# Nanobody design against an Acetobacteraceae TfoX N-terminal domain

The target is a TfoX N-terminal domain-containing protein from Acetobacteraceae, possibly shown here as a single domain. The site consists mainly of strands and loops, with aromatic and aliphatic side chains flanked by basic ones. All structures and outcomes here come from computed models of the interface, not from measurement.

Target sequence: MRQPDRLADLVVELLDPLGPVSARRMFGGVGLFHRGLMFGLIVRDELFLKAGAANLAAFEAAGEAAFSYETRTGTHTLRSYWRCPPDLLDDGETFRDWARKAIEAATEASRAKPKAPRRRATGP

Starting nanobody: QVQLVESGGGLVQPRGSLRLSCAASGFGSDPLFMSWYRQAPGKEREMVSTIRADGTLTNYSDSVKGRFTISRDNAKNTVYLHMNSLKPEDTAVYYCNAMYDLESPWGQGTQVTVSS

Predicted structure:
């Protein structure tokens, strides 16, 4: 039995009403996918959800932090993934709302067009 | 400004090979993961492969295991997808994505067409 799989199994179960969510073991943790796009990350029994412009403020208001990781050059922050308040896992309806917004953020990111090579300030 | 630029796509015969490149620029630090996705016409985008920043850990979808290899050259900020034993069902636009900062950038994509 794998420890990260218990939280992943719970999350997949709680999110079933949103349509199929799949979990894939990825690099010491678990990636959570909806319709092929990653929207969640589980590392050391903590759940992180994809943040975008529409849902970032909710994480900040809840007092949560972005995922941090160590590299050879020091500690780095992955600001596209923020810790899901742990208490939400006890409130499935609220949790699904947060997860839906994370799925939406991942979808929006996949549809965004890359910016022009020039900086905006140098355009006409 | 962070950018990802895919290249190396093209038309190839079945059982042929291609190497895709994803050049990253404007990153202040190495992205945690770099991933290749693909999207065939009328299908949902799917993650094909991913690689961790230090280059040690890789993951592949079942449809490409044994045929595709992801690698990373951190000195050049470039991720490669070595595709071998190509099949018509591999025909798709291939996108590079980085798990980095709030923007989580995507490239414009590169077309791979495997003739039937």
């Amino acid at each position: 039995m794998r420890q990260p799989d218990r939280l992943a199994d719970l999350v997949v179960e709680l999110l079933d009403p949103l349509g199929p969510v799949s979990a894939r073991r990825m690099f010491g943790g678990v990636g959570l996918f909806h319709r092929g796009l990653m929207f969640g990350l589980i590392v050391r029994d903590e759940l992180f959800l994809k943040a975008g412009a529409a849902n970032l403020a909710a994480f900040e208001a809840a007092g949560e932090a972005a995922f941090s990781y160590e590299t050879r050059t020091g500690t780095h922050t992955l600001r596209s993934y923020w810790r899901c308040p742990p208490d939400l896992l006890d409130d499935g309806e609220t949790f699904r709302d947060w997860a839906r917004k994370a799925i939406e953020a991942a979808t929006e990111a996949s549809r965004a067009k890359p910016k022009a090579p020039r900086r905006r300030a140098t355009g006409p | 400004q962070v950018q990802l630029v895919e290249s190396g796509g093209g038309l190839v015969q079945p059982r042929g090979s291609l190497r895709l490149s994803c050049a990253a620029s404007g990153f202040g630090s190495d992205p945690l993961f770099m991933s290749w996705y693909r999207q065939a016409p009328g299908k949902e985008r799917e993650m094909v492969s991913t690689i961790r920043a230090d280059g040690t850990l890789t993951n592949y979808s079942d449809s490409v295991k044994g045929r595709f290899t992801i690698s990373r050259d951190n000195a050049k900020n470039t991720v490669y997808l070595h595709m071998n034993s190509l099949k018509p069902e591999d025909t798709a636009v291939y996108y590079c994505n980085a798990m980095y900062d709030l923007e989580s950038p995507w490239g414009q994509g590169t077309q791979v067409t495997v003739s039937s």

Numbering is sequential along each chain rather than by an antibody scheme. Every substitution is in the binder, and each variant is built on the working design, the best one up to that point.

## Phe33 to Leu, Tyr100 to Asp, Leu102 to Lys

Judged against the starting design, this variant's predicted hold on the target is looser. In CDR1, Leu33 still meets target Phe27 and adds Leu78. In CDR3, Asp100 is as peripheral as the tyrosine, while Lys102 gives up leucine's nonpolar contact with target Ala51 and Leu56. Backbone hydrogen bonds to target Tyr69 and Ser80 also go, so the damage may be shared.

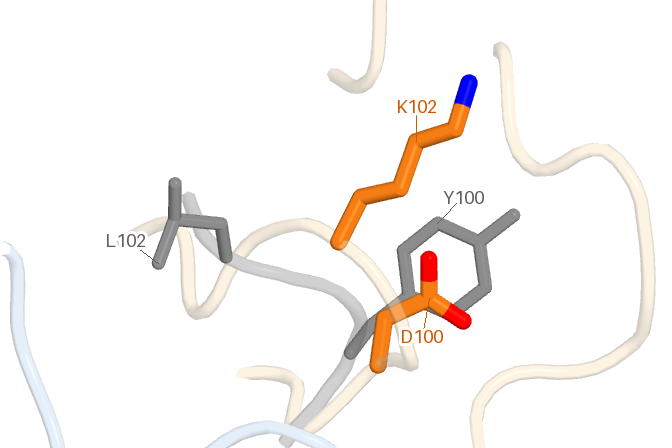
Leu102 to Lys and Tyr100 to Asp, with the old binder laid onto the new pose and no target residue near enough to draw; close-ups show old side chains gray, new ones orange and target residues blue. Throughout, dashed lines are the polar contacts of just the one model drawn; the discussion ignores those that don't recur across predictions.

## Pro31 to Ser, Thr58 to Gln, Asp101 to Tyr

Swapping these in is expected to leave a much weaker binder. Positions 31 and 58 have little contact either way. Asp101 forms a salt bridge with target Arg79 and backbone hydrogen bonds with Ser80, whereas tyrosine only grazes them, the likeliest cause. Binder Asn59 also loses its hydrogen bond to target Arg24.

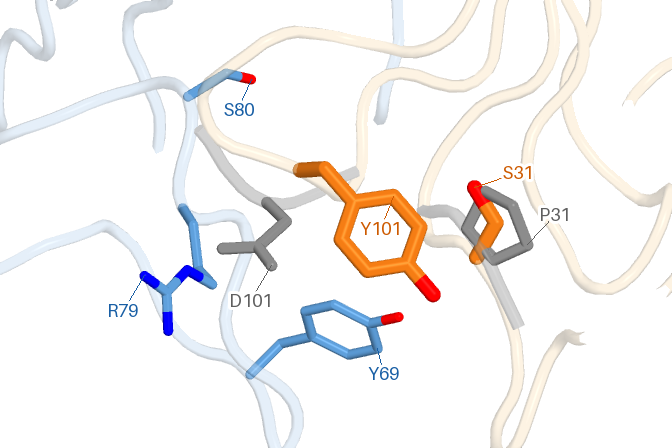
Asp101 to Tyr and Pro31 to Ser, with target Tyr69, Arg79 and Ser80.

## Ile51 to Leu, Met99 to Phe

In predicted binding, this variant is severely impaired, and the model cannot place it reliably. Ile51 has no lasting target contact, but Met99 in CDR3 nestles among target Met38, Leu78 and Tyr81. A rigid ring may not fit where the flexible methionine does.

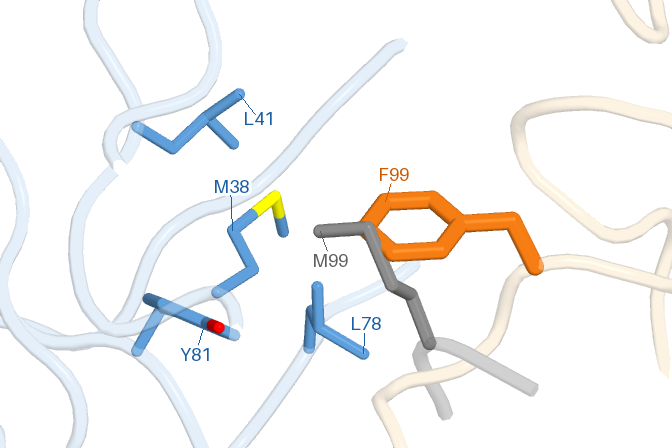
Met99 to Phe, with target Met38, Leu41, Leu78 and Tyr81.

## Leu57 to Pro, Met99 to Phe

This variant is dropped: it is predicted to bind far worse, again with an uncertain placement. Leu57 lies against target Phe27, and proline could distort CDR2. Phe99 is the common suspect in both failures, though it is never tested alone.

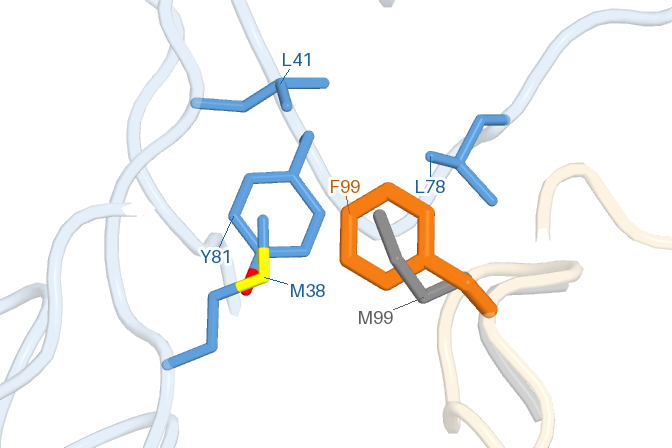
Met99 to Phe in this variant, with target Met38, Leu41, Leu78 and Tyr81.

## Thr50 to Leu, Tyr100 to Leu

If you make these substitutions, predicted binding goes down sharply. Leu50 in CDR2 adds target Met26 to threonine's Phe27 contact, and Leu100 gains a backbone hydrogen bond to target Ser80. Only framework Arg45 loses a contact, with target Leu37, which hardly explains the fall.

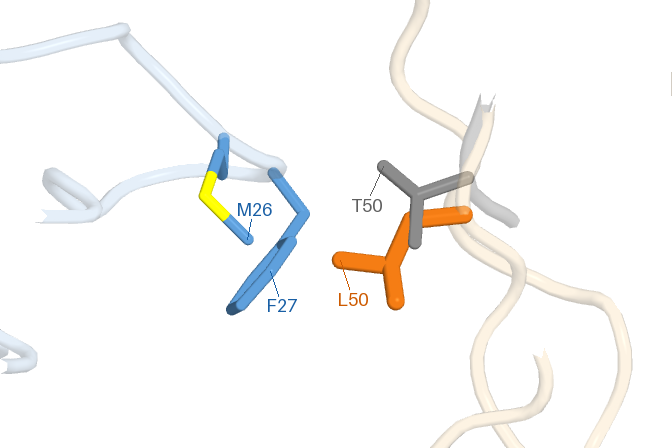
Thr50 to Leu, with target Met26 and Phe27.

## Asp30 to Pro, Asp101 to Gly

With this pair, modelled binding gets better, and the variant becomes the working design. Pro30 keeps the backbone hydrogen bond to target Tyr69 and adds contact with His76. Gly101 gives up the salt bridge but pairs its backbone with those of both target Arg79 and Ser80. Proline may steady CDR1 while glycine lets CDR3 approach closely, outweighing the lost contacts of Leu102 with target Ala51 and Ser104 with target Lys50.

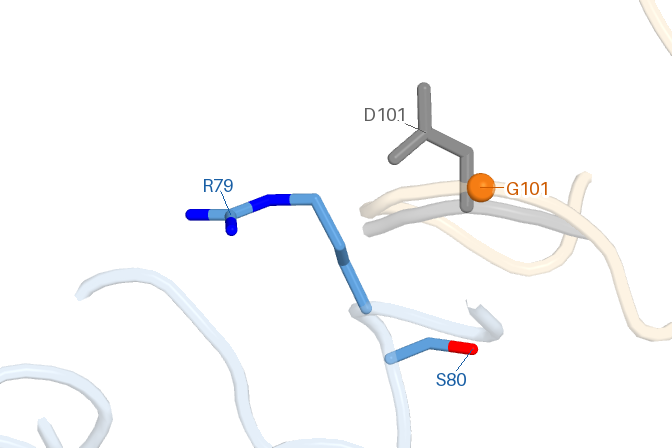
Asp101 to Gly, with target Arg79 and Ser80.

## Arg52 to Leu, Leu102 to Tyr

Against the new working design, the predicted hold is far looser. Beforehand, Arg52 rests on target Phe27 and Leu102 on target Arg79. The variant has no dependable docking position, so contacts cannot show what fails.

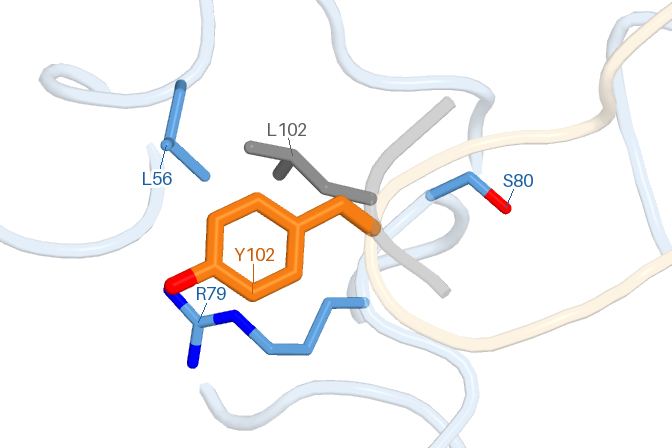
Leu102 to Tyr, with the variant laid onto the earlier design's pose beside target Leu56, Arg79 and Ser80.

## Arg52 to Leu, Tyr100 to Ala

These swaps are expected to leave a much weaker binder. Leu52 retains the contact with target Phe27, Tyr100 has little contact to lose, and Asn59 even gains a hydrogen bond to the backbone of target Arg25. The contacts do not explain the result, though Tyr100 might support the shape of CDR3.

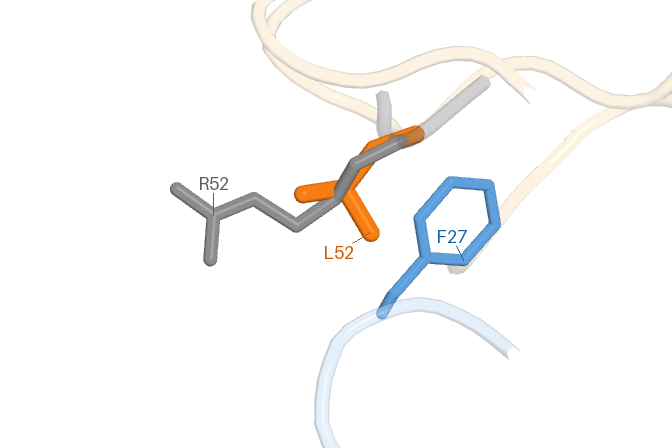
Arg52 to Leu, with target Phe27.

## Phe33 to Asn, Thr50 to Arg, Glu103 to Lys

Modelled binding is badly impaired, with no trustworthy arrangement of the complex. Binder Phe33 and Thr50 both cover target Met26 and Phe27, while Glu103 sits at the rim. A polar amide and a long charged side chain plausibly suit that hydrophobic patch poorly.

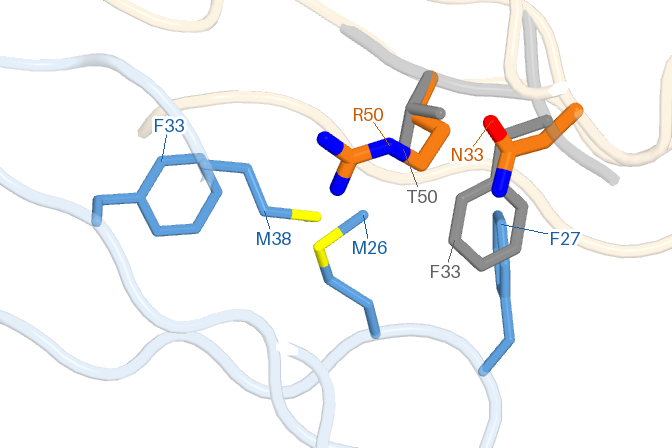
Phe33 to Asn and Thr50 to Arg, with the variant laid onto the earlier design's pose beside target Met26, Phe27, Phe33 and Met38.

## Leu32 to Phe, Met99 to Leu, Leu102 to Tyr

This variant is a keeper, predicted to bind better, and becomes the working design. Phe32 preserves leucine's contacts with target Phe67 and Tyr69 and extends to Leu41, suggesting that it fills this hydrophobic surface more fully. Leu99 keeps target Met38 and Leu78 but loses Tyr81. Tyr102 takes over the contact with target Arg79, so it is acceptable in this combination.

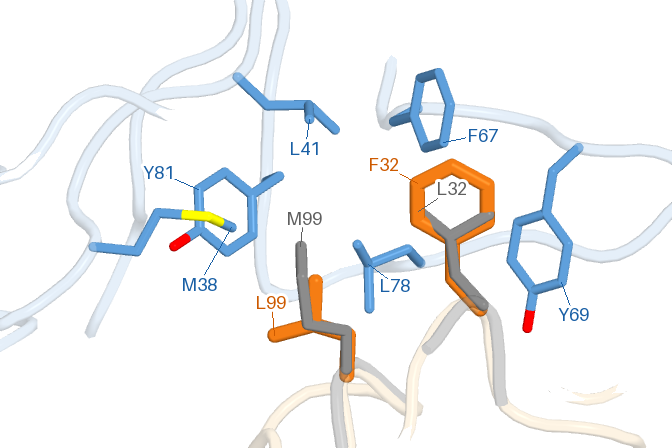
Leu32 to Phe and Met99 to Leu, with target Met38, Leu41, Phe67, Tyr69, Leu78 and Tyr81.

## Gly26 to Arg, Arg52 to Lys, Leu57 to Phe

Make these substitutions and predicted binding drops steeply, with no reliable binding orientation. Arg52 and Leu57 both touch target Phe27 in the working design. Gly26 has no persistent contact, but replacing a glycine could strain CDR1. The cause remains unresolved.

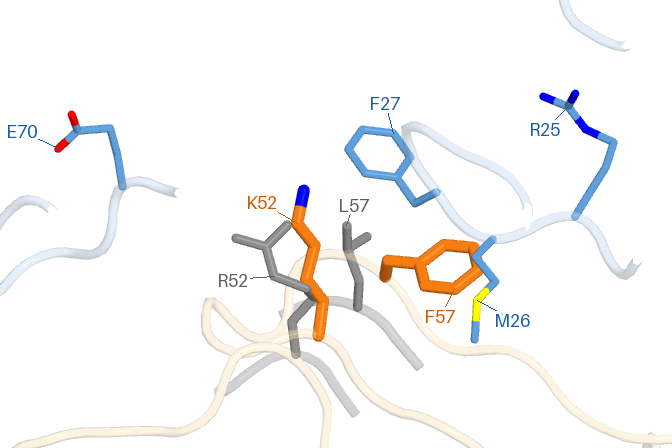
Leu57 to Phe and Arg52 to Lys, with target Arg25, Met26, Phe27 and Glu70.

## Arg52 to Leu, Ser104 to Asp

Here computed binding gets better, and both substitutions enter the working design. Asp104 in CDR3 keeps serine's hydrogen bond to target Ser80 and adds a salt bridge to Lys50, a plausible source of the gain. Leu52 stays on target Phe27; its earlier failures evidently depend on context. Gly101 loses a hydrogen bond, but binder Phe32, Phe33 and Leu99 pick up target Leu78, Met38 and Tyr81, respectively.

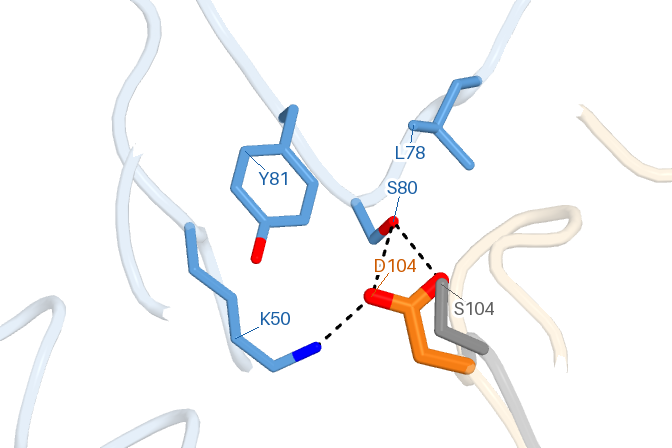
Ser104 to Asp, with target Lys50, Leu78, Ser80 and Tyr81.

## Leu57 to Phe, Glu103 to Asp

The predicted hold is neither firmer nor looser, so the working design stands. Phe57 leaves target Phe27, as do Thr50 and Asn59, while Phe32 gains it and Thr50 meets target Met26. These shifts may cancel. Either acid at 103 only brushes target Ala109.

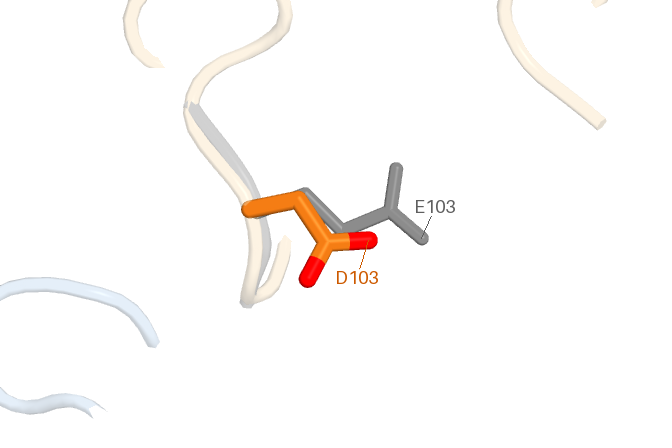
Glu103 to Asp, with no target residue near enough to draw.

## Thr50 to Val, Asn59 to Met, Leu99 to Ile

Swapping these in leaves a much weaker binder in the prediction. Val50 and Ile99 keep their predecessors' partners, and Met59 trades the hydrogen bond to target Arg24 for contact with Met26. Further away, Pro30 and Phe32 lose their backbone hydrogen bonds to target Tyr69, so conservative changes may be shifting CDR1 indirectly.

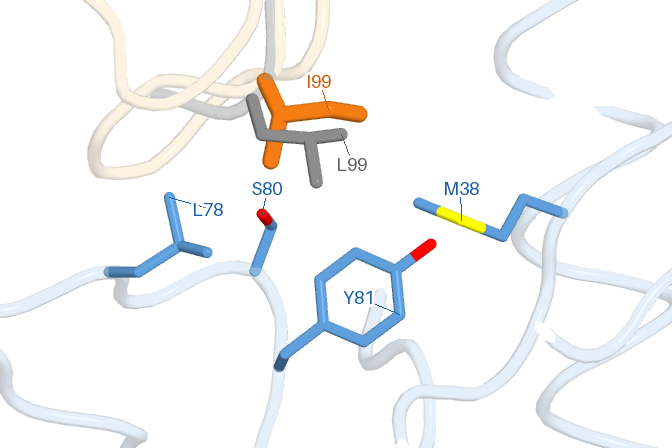
Leu99 to Ile, with target Met38, Leu78, Ser80 and Tyr81.

## Phe32 to Leu, Asp104 to Ser

Predicted binding is heavily impaired, and the binder's position becomes uncertain. These reversions remove both the ring spanning target Leu41, Phe67, Tyr69 and Leu78 and the charge that pairs with target Lys50. Leu32 and Ser104 serve in earlier designs, so their cost probably depends on the substitutions adopted since.

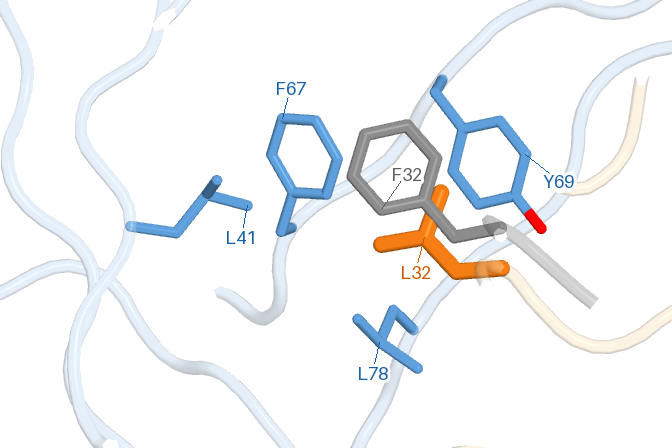
Phe32 to Leu, with target Leu41, Phe67, Tyr69 and Leu78.

## Asn59 to Arg, Glu103 to Lys

This variant brings no predicted gain or loss and is not adopted. Arg59 gives up the hydrogen bond to target Arg24 for one to the Arg25 backbone and lies along Arg25, Met26 and Phe27. Lys103 stays peripheral despite its reversed charge. Leu99 loses target Met38 and Tyr81, perhaps offsetting the new contacts.

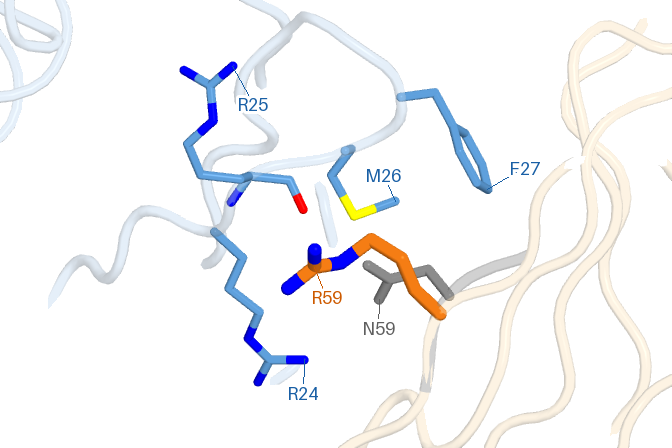
Asn59 to Arg, with target Arg24, Arg25, Met26 and Phe27.

## Gly101 to Trp, Asp104 to Ser

If you make this pair, expected binding goes far down. Trp101 keeps the backbone pairing with target Arg79 but loses Ser80, and Ser104 offers target Lys50 a hydrogen bond in place of a salt bridge. Pro30 also loses its links to target Tyr69 and Thr71. As with tyrosine, a bulky ring at 101 may obstruct close backbone approach.

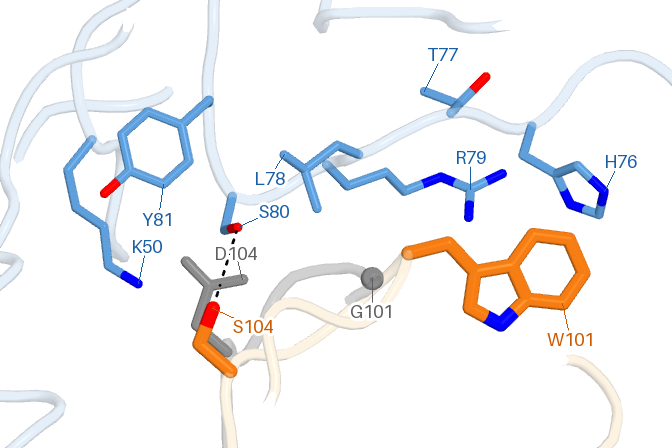
Gly101 to Trp and Asp104 to Ser, with target Lys50, Leu78, Arg79, Ser80 and Tyr81.

## Ser29 to Thr, Phe32 to Leu, Asp104 to Leu

With these changes, modelled binding gets much worse, and the nanobody docks differently. Thr29 moves from the edge of target His76 to Arg25, Met26 and Phe27, and Leu32 abandons target Tyr69 for the same region. Leu104, unable to form a salt bridge, lands on target Phe27. Losing anchors in both CDR1 and CDR3 probably permits the shift.

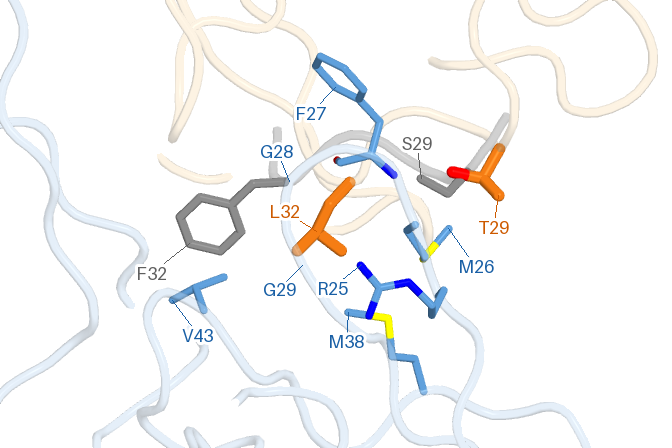
Phe32 to Leu and Ser29 to Thr, with the old binder laid onto the new pose beside target Arg25, Met26, Phe27 and Met38.

## Phe33 to Tyr, Thr56 to Trp

Judged against the working design, the predicted hold is about the same, and neither substitution is kept. Tyr33 still covers target Met26 and Phe27 but loses Met38, and Leu99 loses target Tyr81. Trp56 only skims target Arg72, where threonine has no regular contact, so its bulk appears to add little.

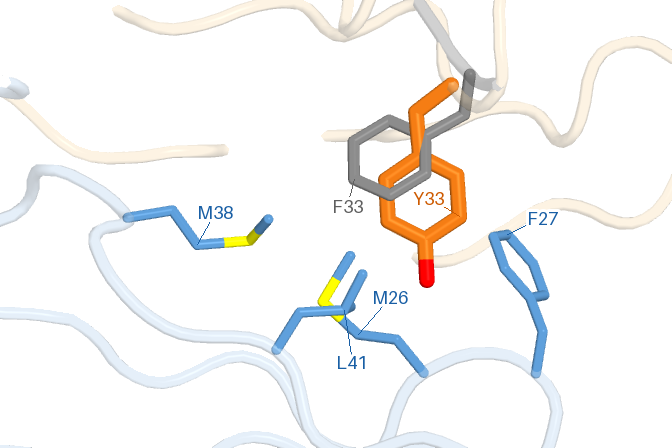
Phe33 to Tyr, with target Met26, Phe27, Met38 and Leu41.

## The resulting design

The best design carries Asp30 to Pro, Leu32 to Phe, Arg52 to Leu, Met99 to Leu, Asp101 to Gly, Leu102 to Tyr and Ser104 to Asp. It is predicted to bind far better than the start, with a confidently modelled interface.

Final sequence: QVQLVESGGGLVQPRGSLRLSCAASGFGSPPFFMSWYRQAPGKEREMVSTILADGTLTNYSDSVKGRFTISRDNAKNTVYLHMNSLKPEDTAVYYCNALYGYEDPWGQGTQVTVSS

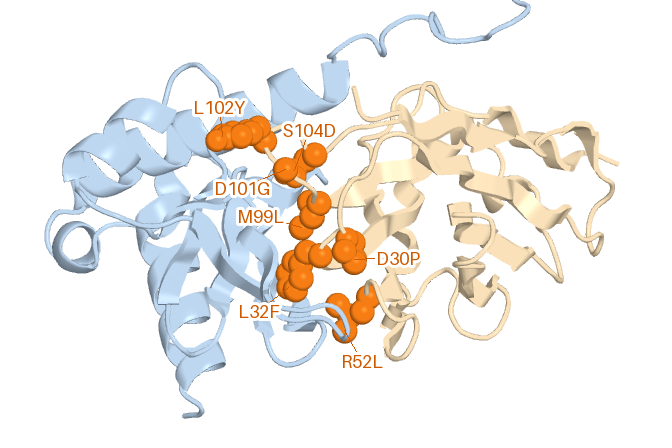
The final complex, with the target pale blue, the binder pale orange and side chains that differ from the start as orange spheres.

## What the target wants from a binder

The predictions favor hydrophobic coverage held in register by backbone hydrogen bonds, although no substitution is tested alone. In CDR1, Pro30 and Phe32 bond to target Tyr69, with the ring at 32 spanning the neighboring nonpolar surface. An aromatic residue at binder position 33 covers target Met26 and Phe27, and Thr50, Leu52, Leu57 and Asn59 also gather around that Phe27.

In CDR3, the models favor leucine at 99 against target Met38, Leu78 and Tyr81, and glycine at 101 for backbone pairing with target Arg79 and Ser80. Tyr102 rests on that arginine, and an aspartate at 104 complements target Lys50. The framework contributes Met47 against target Met26 and Phe33, and Arg45 and Trp106 against target Leu37.

Binder positions 56, 57, 59 and 103 tolerate some change without predicted benefit. The predictions argue against large rings at 99 or 101, against polar or charged replacements over target Phe27 such as Asn33 with Arg50, and against giving up Phe32 or Asp104. They also favor leaving Thr50 and Tyr100 alone, since every variant that alters either fares worse, even where the contacts look harmless.